The target is an antibiotic biosynthesis monooxygenase from Geodermatophilaceae. The site on it combines a helical patch with neighbouring loops and part of a strand.

Target sequence: MFVVTRFRPPDRAALLADGAVLLDALRARPGFLGGEFGTAADDDGLCALLTTWEGVGAYRRALSAAEVKIAGAPVWVHAVDEPGVYLDS

Starting antibody Fv: VH: EVQLVQSGAEVKKPGASVKVSCKASGYFLTYSFVHWVRQAPGQGLEWIGGILIMIDLPFYRRKFQGRVTMTADTSTSTVYMELSSLRSEDTAVYYCARTFRRRDTLETYWGQGTLVTVSS VL: DVQVTQSPSSLSASVGDRVTITCRSSQSLLYSSGNNFFSWYLHKPGKAPQLLIYEISNRASGVPDRFSGSGSGTDFTLTISSLQPEDFATYYCQQYYNFIATFGQGTKVEIK

The two are predicted to dock like this:
């Protein structure tokens, strides 16, 4: 399963820096399989975080970890509110 | 169409606690930030605190630190604010508000308000 | 916590007037990470507050284009280019700094 979160931050450079810290915290969590933080090629106000996980439970447990909450707070506030969790077919 | 429905008016004595609920109707808003704001009679708006729903992470204004607790129950789409050690100056209308980003706009929806009266 | 000073505290104006409200913050947005915003709200008696402007100058959904926001650093302005009868209300600025919000004390706009 994978998770895609898109962001519209007022300061792209700050989001990318905070996003790197968040991604490092996520890499340390059980069940993390991979992730990438990037910017849209044709929209300089849009960013995305893609992560892959062994399952939804691993993702939810990662979000509950203190270090992920701390690193994630300045990132998630800029998230576009849309479906982001994609299950295997 | 998102609606926020708050719990009903409360009358409390000094020293008691009050717990106000704020329930979202419609679809679940994972990436919303829920604010709690109050207005005492004849006063302006005062921000109390907020909670980032996705990670259940609260933030409190220093004035309220130690007296306020904010929690979220995502299974029922409900946020709670509990204010303890109530005083007469806590008499106010308490509002919840959800902010979230939809595409490239920021949206804010407000509850109807909850009157809390603190009197002996 | 951040201090936000709003002026004027009240004003009277006629329909069609240009109205300007200012706020000054004790903490500059220019020296903070991307979790800092400046917003303007409208509040009428008996109704919940309404977001007008977010991130200094962006109009919220459904807000007429007569409302505009500007500013930088510590100084911020809300302008109503042509006041309408429905615009009598109390207006609040709000700074959001490191997840903590602070409202100004409000400006009551009364229509003559």
């Amino acid at each position: 399963m994978f998770v895609v979160t898109r962001f519209r931050p007022p300061d792209r450079a700050a989001l990318l820096a905070d996003g790197a810290v968040l991604l490092d915290a996520l890499r340390a969590r059980p069940g993390f399989l991979g992730g990438e933080f990037g910017t849209a090629a044709d929209d300089d106000g849009l960013c995305a975080l893609l992560t892959t996980w062994e399952g939804v439970g691993a993702y939810r447990r990662a979000l509950s970890a203190a270090e992920v909450k701390i690193a994630g707070a300045p990132v998630w506030v800029h998230a576009v509110d849309e479906p982001g969790v994609y299950l295997d077919s | 169409e998102v609606q926020l429905v708050q719990s009903g008016a409360e009358v409390k004595k000094p020293g008691a606690s009050v717990k106000v609920s704020c329930k979202a109707s419609g679809y679940f808003l994972t990436y919303s930030f829920v604010h709690w704001v109050r207005q005492a009679p004849g006063q302006g708006l005062e921000w109390i605190g907020g909670i980032l729903i996705m990670i259940d992470l609260p933030f409190y204004r220093r004035k309220f630190q130690g007296r306020v607790t904010m929690t979220a129950d995502t299974s029922t789409s409900t946020v709670y604010m509990e204010l303890s050690s109530l005083r007469s100056e806590d008499t106010a209308v308490y509002y919840c508000a959800r902010t979230f980003r939809r595409r490239d706009t920021l949206e804010t929806y407000w509850g109807q308000g909850t009157l809390v009266t603190v009197s002996s | 916590d951040v201090q936000v000073t709003q002026s004027p505290s009240s004003l009277s104006a006629s329909v069609g007037d240009r109205v300007t409200i200012t706020c000054r913050s004790s903490q500059s947005l220019l020296y903070s990470s991307g979790n800092n915003f400046f917003s303007w709200y409208l509040h009428k008696p008996g109704k919940a507050p309404q977001l007008l402007i977010y991130e200094i100058s962006n109009r919220a959904s459904g807000v007429p284009d007569r409302f505009s926001g500007s500013g930088s650093g510590t100084d911020f302005t809300l302008t109503i280019s042509s006041l309408q009868p429905e615009d009598f209300a109390t207006y609040y600025c709000q700074q959001y700094y490191n997840f903590i919000a602070t409202f100004g004390q409000g400006t009551k706009v009364e229509i003559k």

Binder residues are marked VH or VL and numbered sequentially along each chain; unmarked residues are the target's. Initially, CDR-H2 lay against helical residues K69, A73 and W76, CDR-H1 and CDR-H3 converged on loop residue D81, and VL covered the area around H78. All structures and binding changes were predicted computationally, and none was measured at the bench.

## Mutant 1

With VH I55L present, the binder's hold on the target was predicted to tighten greatly. Both side chains rested against K69, A73 and W76, and the backbone hydrogen bond to K69 persisted, so the contacts alone did not explain the gain. Leucine branches farther from the backbone and may have fitted better. This became the parent sequence.

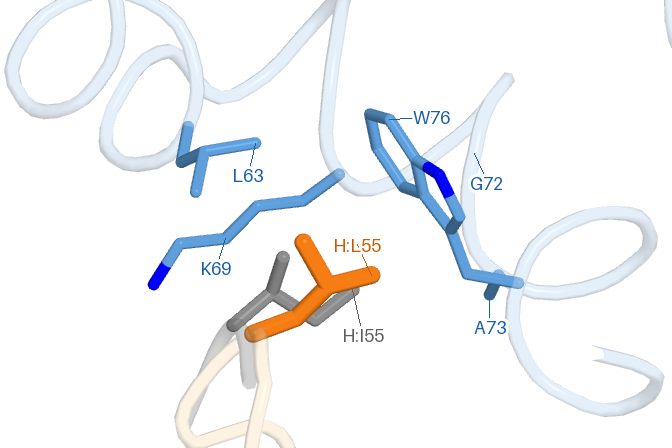
VH I55L, with the old side chain gray, the new one orange, and target residues K69, A73 and W76 blue. These views use one predicted model apiece and draw its polar contacts as dashes; a bond that most other predictions lack is treated as absent in the text.

## Mutant 2

Carrying VH L57A + VH R103G, the binder was expected to attach less firmly. VH L57 in CDR-H2 had only grazed K69 and A73, and alanine fell short of them. In CDR-H3, glycine lost the backbone hydrogen bond to R8. Either loss could have mattered, and the parent sequence stayed.

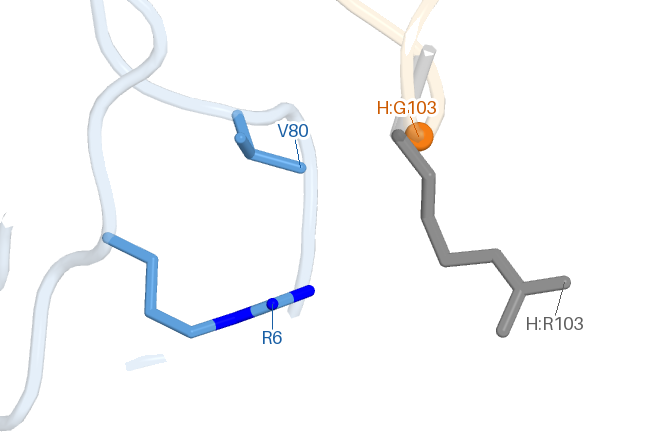
VH R103G beside R6 and V80.

## Mutant 3

The modelled interaction between the target and the VH Y31Q + VH L52K + VH R103V variant suffered badly, and the pose changed. Glutamine kept A79 but lost the tyrosine's contacts with T5 and D81. Lysine traded A73 for V77 and a hydrogen bond to the A79 backbone, while valine lost the bond to R8. No single substitution could be blamed.

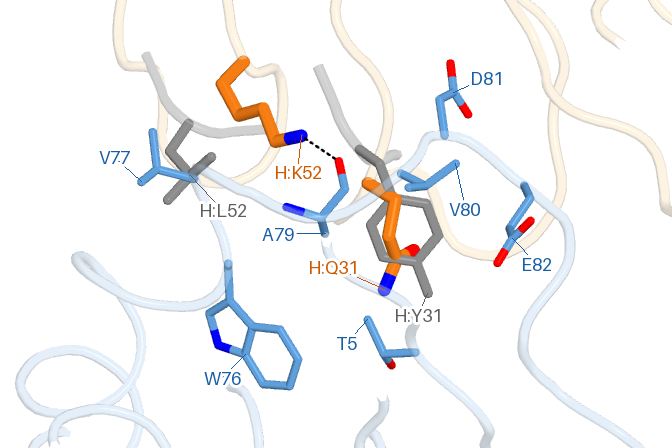
VH Y31Q + VH L52K with T5, V77, A79 and D81.

## Mutant 4

When the binder took on VH R101Y + VL S33G + VL F99G, the predicted result was a large loss of binding. Tyrosine kept the main-chain bond with D81 but lost the arginine's hold on R8. Removing the VL F99 ring stripped nonpolar cover from A73 and V77, whereas VL S33 had merely brushed A14. The pose shifted, perhaps because both R8 and the helical patch lost support.

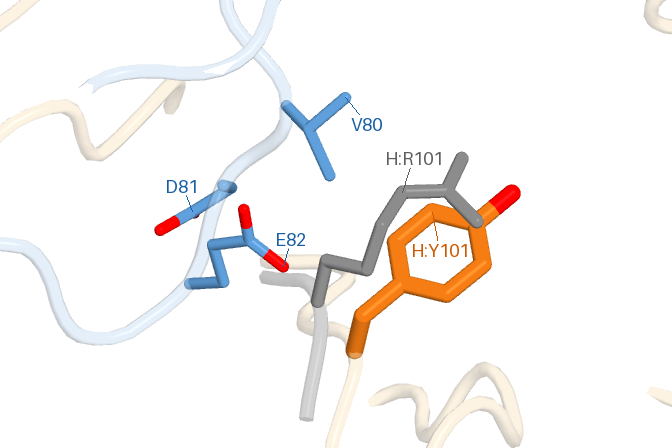
VH R101Y near V80, D81 and E82, with the old binder laid onto the new pose.

## Mutant 5

The model said VH R101D + VH D104N + VL Y31K weakened the interface severely, leaving no reliable pose. In the parent sequence, VH R101 hydrogen-bonded to the R8 backbone and VH D104 formed a salt bridge with its side chain, so altering both plausibly undid that pairing. VL Y31 had made no lasting contact.

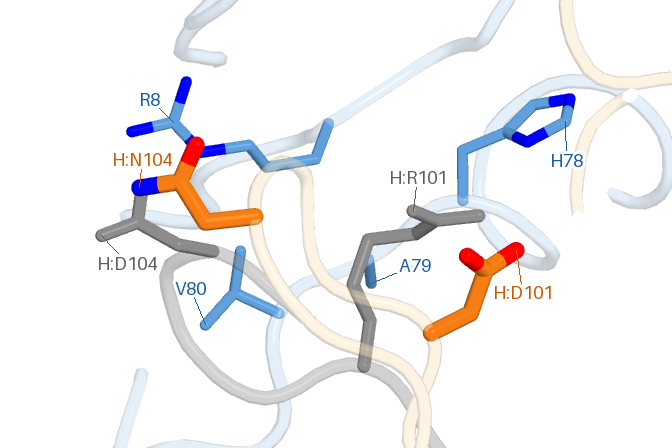
VH R101D + VH D104N laid onto the earlier pose, near R8 and V80.

## Mutant 6

With VH R98E in place, the computed hold on the target loosened drastically, and the binder could not be placed with confidence. VH R98, at the base of CDR-H3, had formed a salt bridge with D81. Glutamate probably replaced that attraction with repulsion between carboxylates.

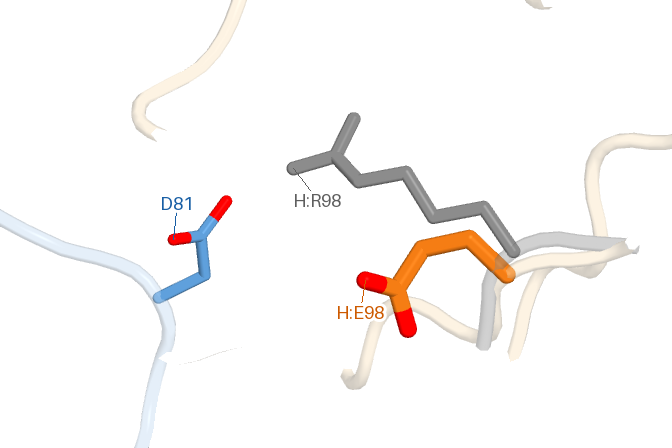
VH R98E laid onto the earlier pose, beside D81.

## Mutant 7

Bearing VH L57A + VL A101V, the binder was predicted to attach far less firmly. The leucine's light touch on K69 and A73 disappeared, while VL N35 gained contact with P74. Neither residue at VL 101 steadily engaged the target, and the contacts did not account for so large a drop.

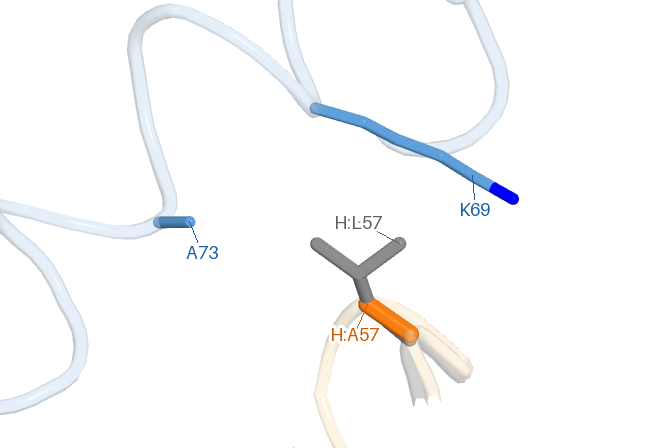
VH L57A next to K69 and A73.

## Mutant 8

For VH F28W + VH R102G + VL E55R, the computed interaction suffered heavily, with no dependable pose. VH F28 had only skimmed D81, VL E55 had skimmed P10, and VH R102 had no stable partner on the target. Altered loop shape or added positive charge near R8 might have been responsible.

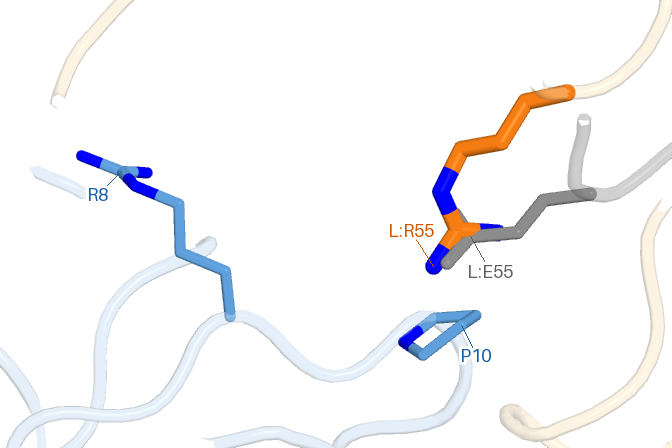
VL E55R with R8 and P10.

## Mutant 9

Introducing VH R101K + VL G34E + VL F99T brought a steep loss of predicted binding and a shifted pose. Lysine kept the charge and the main-chain bond with D81, yet lost R8 and V80. VL G34 had bonded to H78 through its backbone, whereas glutamate ended up near the similarly charged D43. Threonine preserved little of the phenylalanine's contact with A73 and V77.

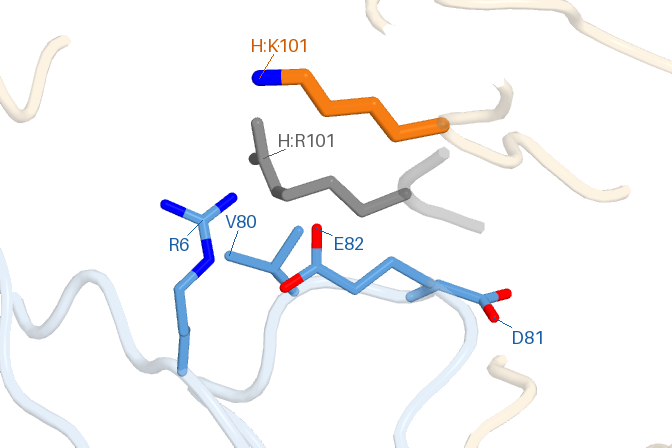
VH R101K near R6, V80 and D81, with the old binder laid onto the new pose.

## Mutant 10

According to the model, VH L55W weakened the interface sharply, and no trustworthy pose emerged. Leucine had nestled among K69, A73 and W76. The much larger indole probably could not fit there, suggesting that shape mattered as well as hydrophobicity.

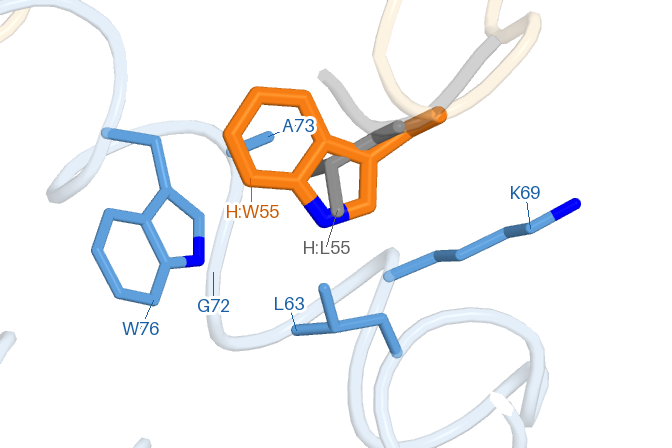
VH L55W among L63, K69, G72, A73 and W76.

## Mutant 11

Given VH F28S + VH Y31K, the binder's predicted hold tightened. In CDR-H1, lysine exchanged the tyrosine's contacts with T5, A79 and D81 for a hydrogen bond to the E82 backbone, and its charge may have suited this acidic loop. VH 28 still only grazed D81, while VH L55 gained G72. The substitutions were not tested separately, and both entered the parent sequence.

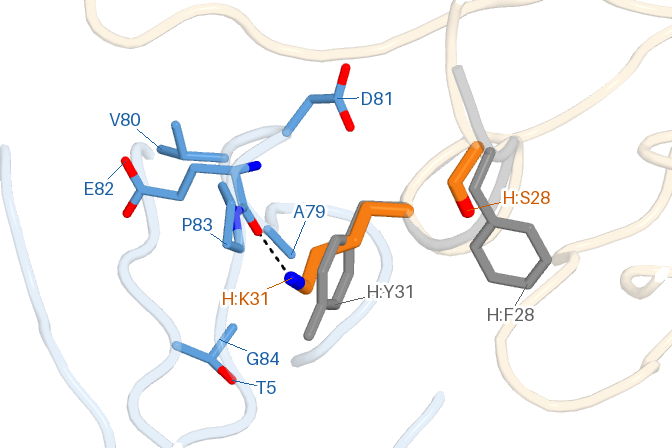
VH F28S + VH Y31K with T5, A79, D81 and E82.

## Mutant 12

Carrying VH K31Y + VH M54I + VL Y96L, the binder was expected to attach more firmly. The restored tyrosine regained T5, A79 and D81 in place of the E82 bond. Isoleucine kept the methionine's contact with W76 but not L63, and nearby VH L57 settled against K69. VL 96 lost a faint contact with V77. This became the parent sequence, so lysine at VH 31 was dispensable, although the source of the gain remained unresolved.

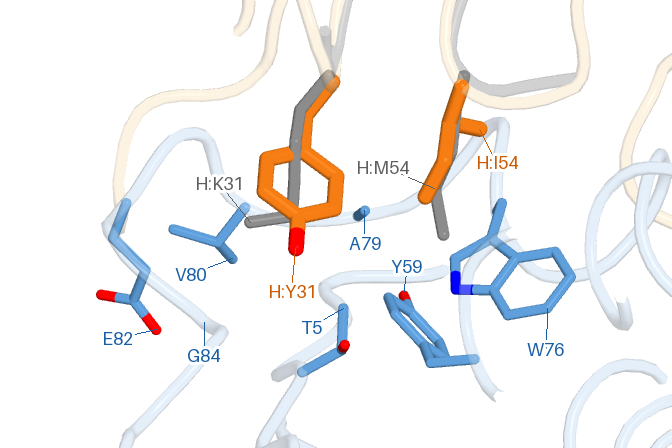
VH K31Y + VH M54I with T5, W76, A79 and E82.

## Mutant 13

The predicted interaction between the target and the VH R101S variant suffered. Serine retained the main-chain bond with D81 but neither lay against R8 nor bonded to its backbone, and VH Y31 lost contact with D81. This lone substitution suggested that the arginine's reach to R8 was useful.

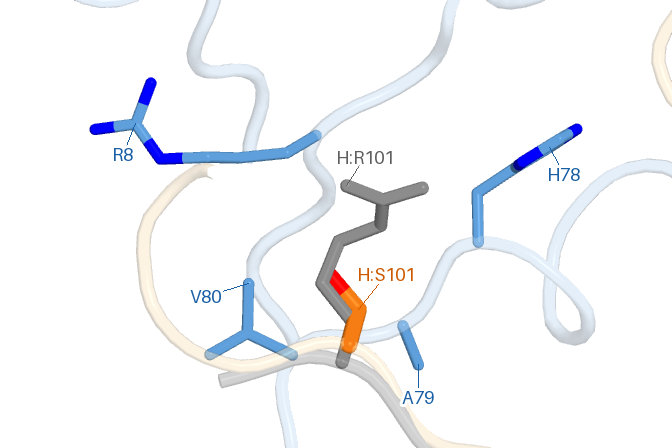
VH R101S near R8, H78, A79 and V80.

## Mutant 14

When the binder took on VH I54V + VH F100N + VH R103W, the computed result was a loss of binding. Valine still met W76, asparagine added a hydrogen bond to D81, and tryptophan lay against R6 and R8 without the arginine's like charge. However, the salt bridge from VH D104 to R8 disappeared, which, along with losing the VH F100 ring, may have outweighed those additions.

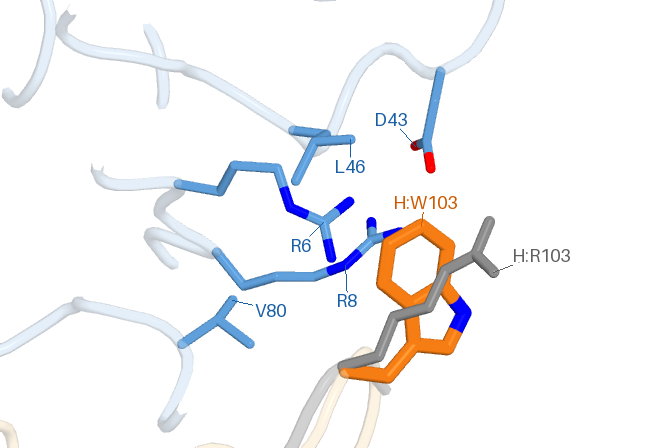
VH R103W with R6, R8 and V80.

## Mutant 15

The model said VH L52D weakened the interface greatly, to the point that the pose was uncertain. Leucine had covered A73. Burying a carboxylate against that methyl group would mean shedding water without gaining a compensating partner, a likely reason for the loss.

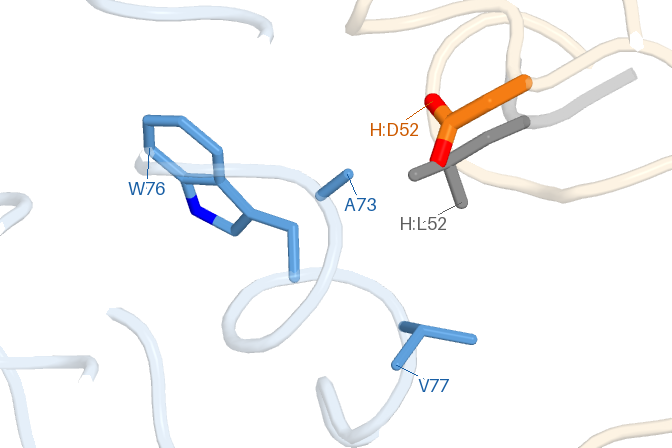
VH L52D laid onto the earlier pose, by A73, W76 and V77.

## Mutant 16

With VH L57A + VH R103G present, the predicted hold stayed about the same. Alanine lost K69, glycine lost the backbone bond to R8, and VH D104 touched R8 without its salt bridge. Removing a positive charge near R6 and R8 may have compensated. The same pair had been unfavourable in mutant 2, so its effect appeared to depend on background. The parent sequence was kept.

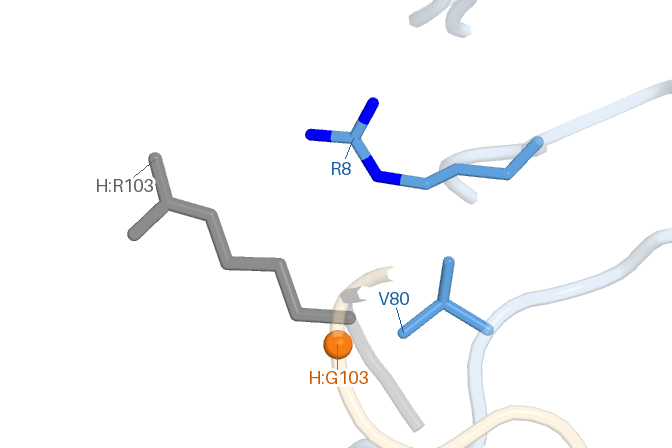
VH R103G beside R8 and V80.

## Mutant 17

Bearing VH R98Y + VL F37L, the binder was modelled as attaching much less firmly. Tyrosine lost the salt bridge to D81, and leucine failed to replace the ring's contacts with P10 and H78. A new hydrogen bond from VH Y27 to D81 was evidently not enough. This agreed with mutant 6, though the VL change may have contributed.

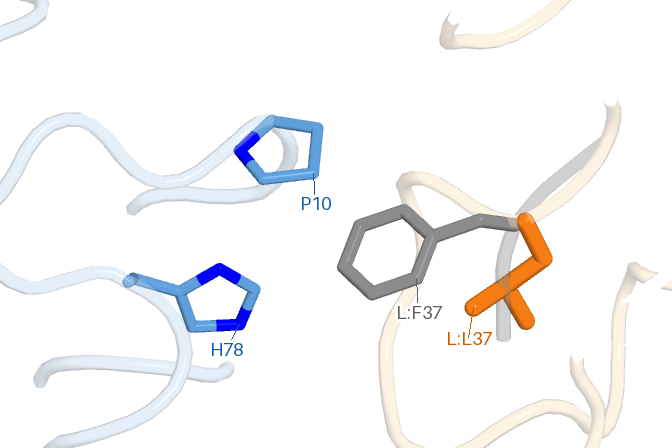
VL F37L with P10 and H78.

## Mutant 18

For VH F100L + VH R101D, the predicted interaction suffered greatly. Leucine still touched D81 and aspartate still touched R8, but the hydrogen bonds from VH 101 to both backbones were gone. An acid near R8 might look complementary, yet it would also sit close to D81.

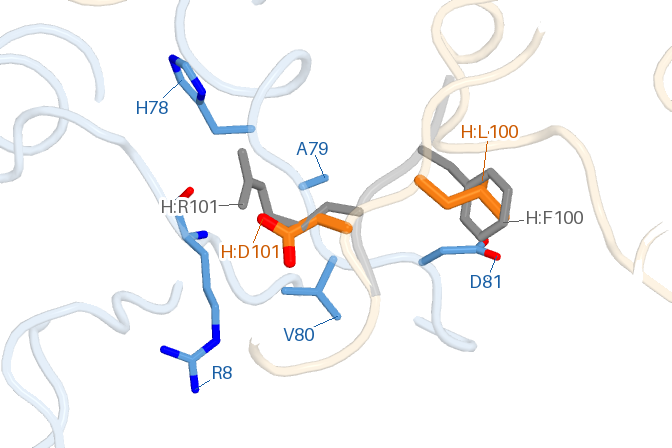
VH F100L + VH R101D near R8, V80 and D81.

## What the predictions favoured

Mutant 12 was the best overall, with a confidently modelled interface and far better predicted binding than the start. Its net substitutions were VH F28S + VH M54I + VH I55L + VL Y96L.

Final sequence: VH: EVQLVQSGAEVKKPGASVKVSCKASGYSLTYSFVHWVRQAPGQGLEWIGGILIILDLPFYRRKFQGRVTMTADTSTSTVYMELSSLRSEDTAVYYCARTFRRRDTLETYWGQGTLVTVSS VL: DVQVTQSPSSLSASVGDRVTITCRSSQSLLYSSGNNFFSWYLHKPGKAPQLLIYEISNRASGVPDRFSGSGSGTDFTLTISSLQPEDFATYYCQQLYNFIATFGQGTKVEIK

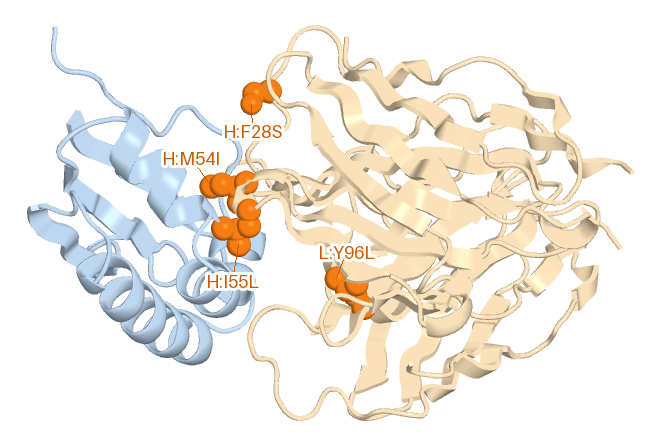
The final complex, with the target pale blue, the binder pale orange, and side chains differing from the start as orange spheres.

On the helical patch, the predictions favoured medium-sized aliphatic side chains: leucine at VH 55 against K69, G72, A73 and W76, and leucine at VH 52 over A73. Both preferences were supported by single substitutions. VH I54 against W76 fitted the same pattern.

At the loops, they favoured arginine at VH 98 to pair with D81, and arginine at VH 101 to link the R8 and D81 backbones. The evidence was less direct for an acid at VH 104 facing R8, and for phenylalanines at VL 37 (over P10 and H78) and VL 99 (over A73 and V77), since these changed only in combinations. There appeared to be more latitude at VH 31, where tyrosine and lysine each featured in an improved mutant, and, depending on background, at VH 57 and VH 103.

The changes to avoid, by these predictions, were an acid facing D81 or A73, a bulky ring at VH 55, and any replacement at VH 101 that gave up the hydrogen bond to R8.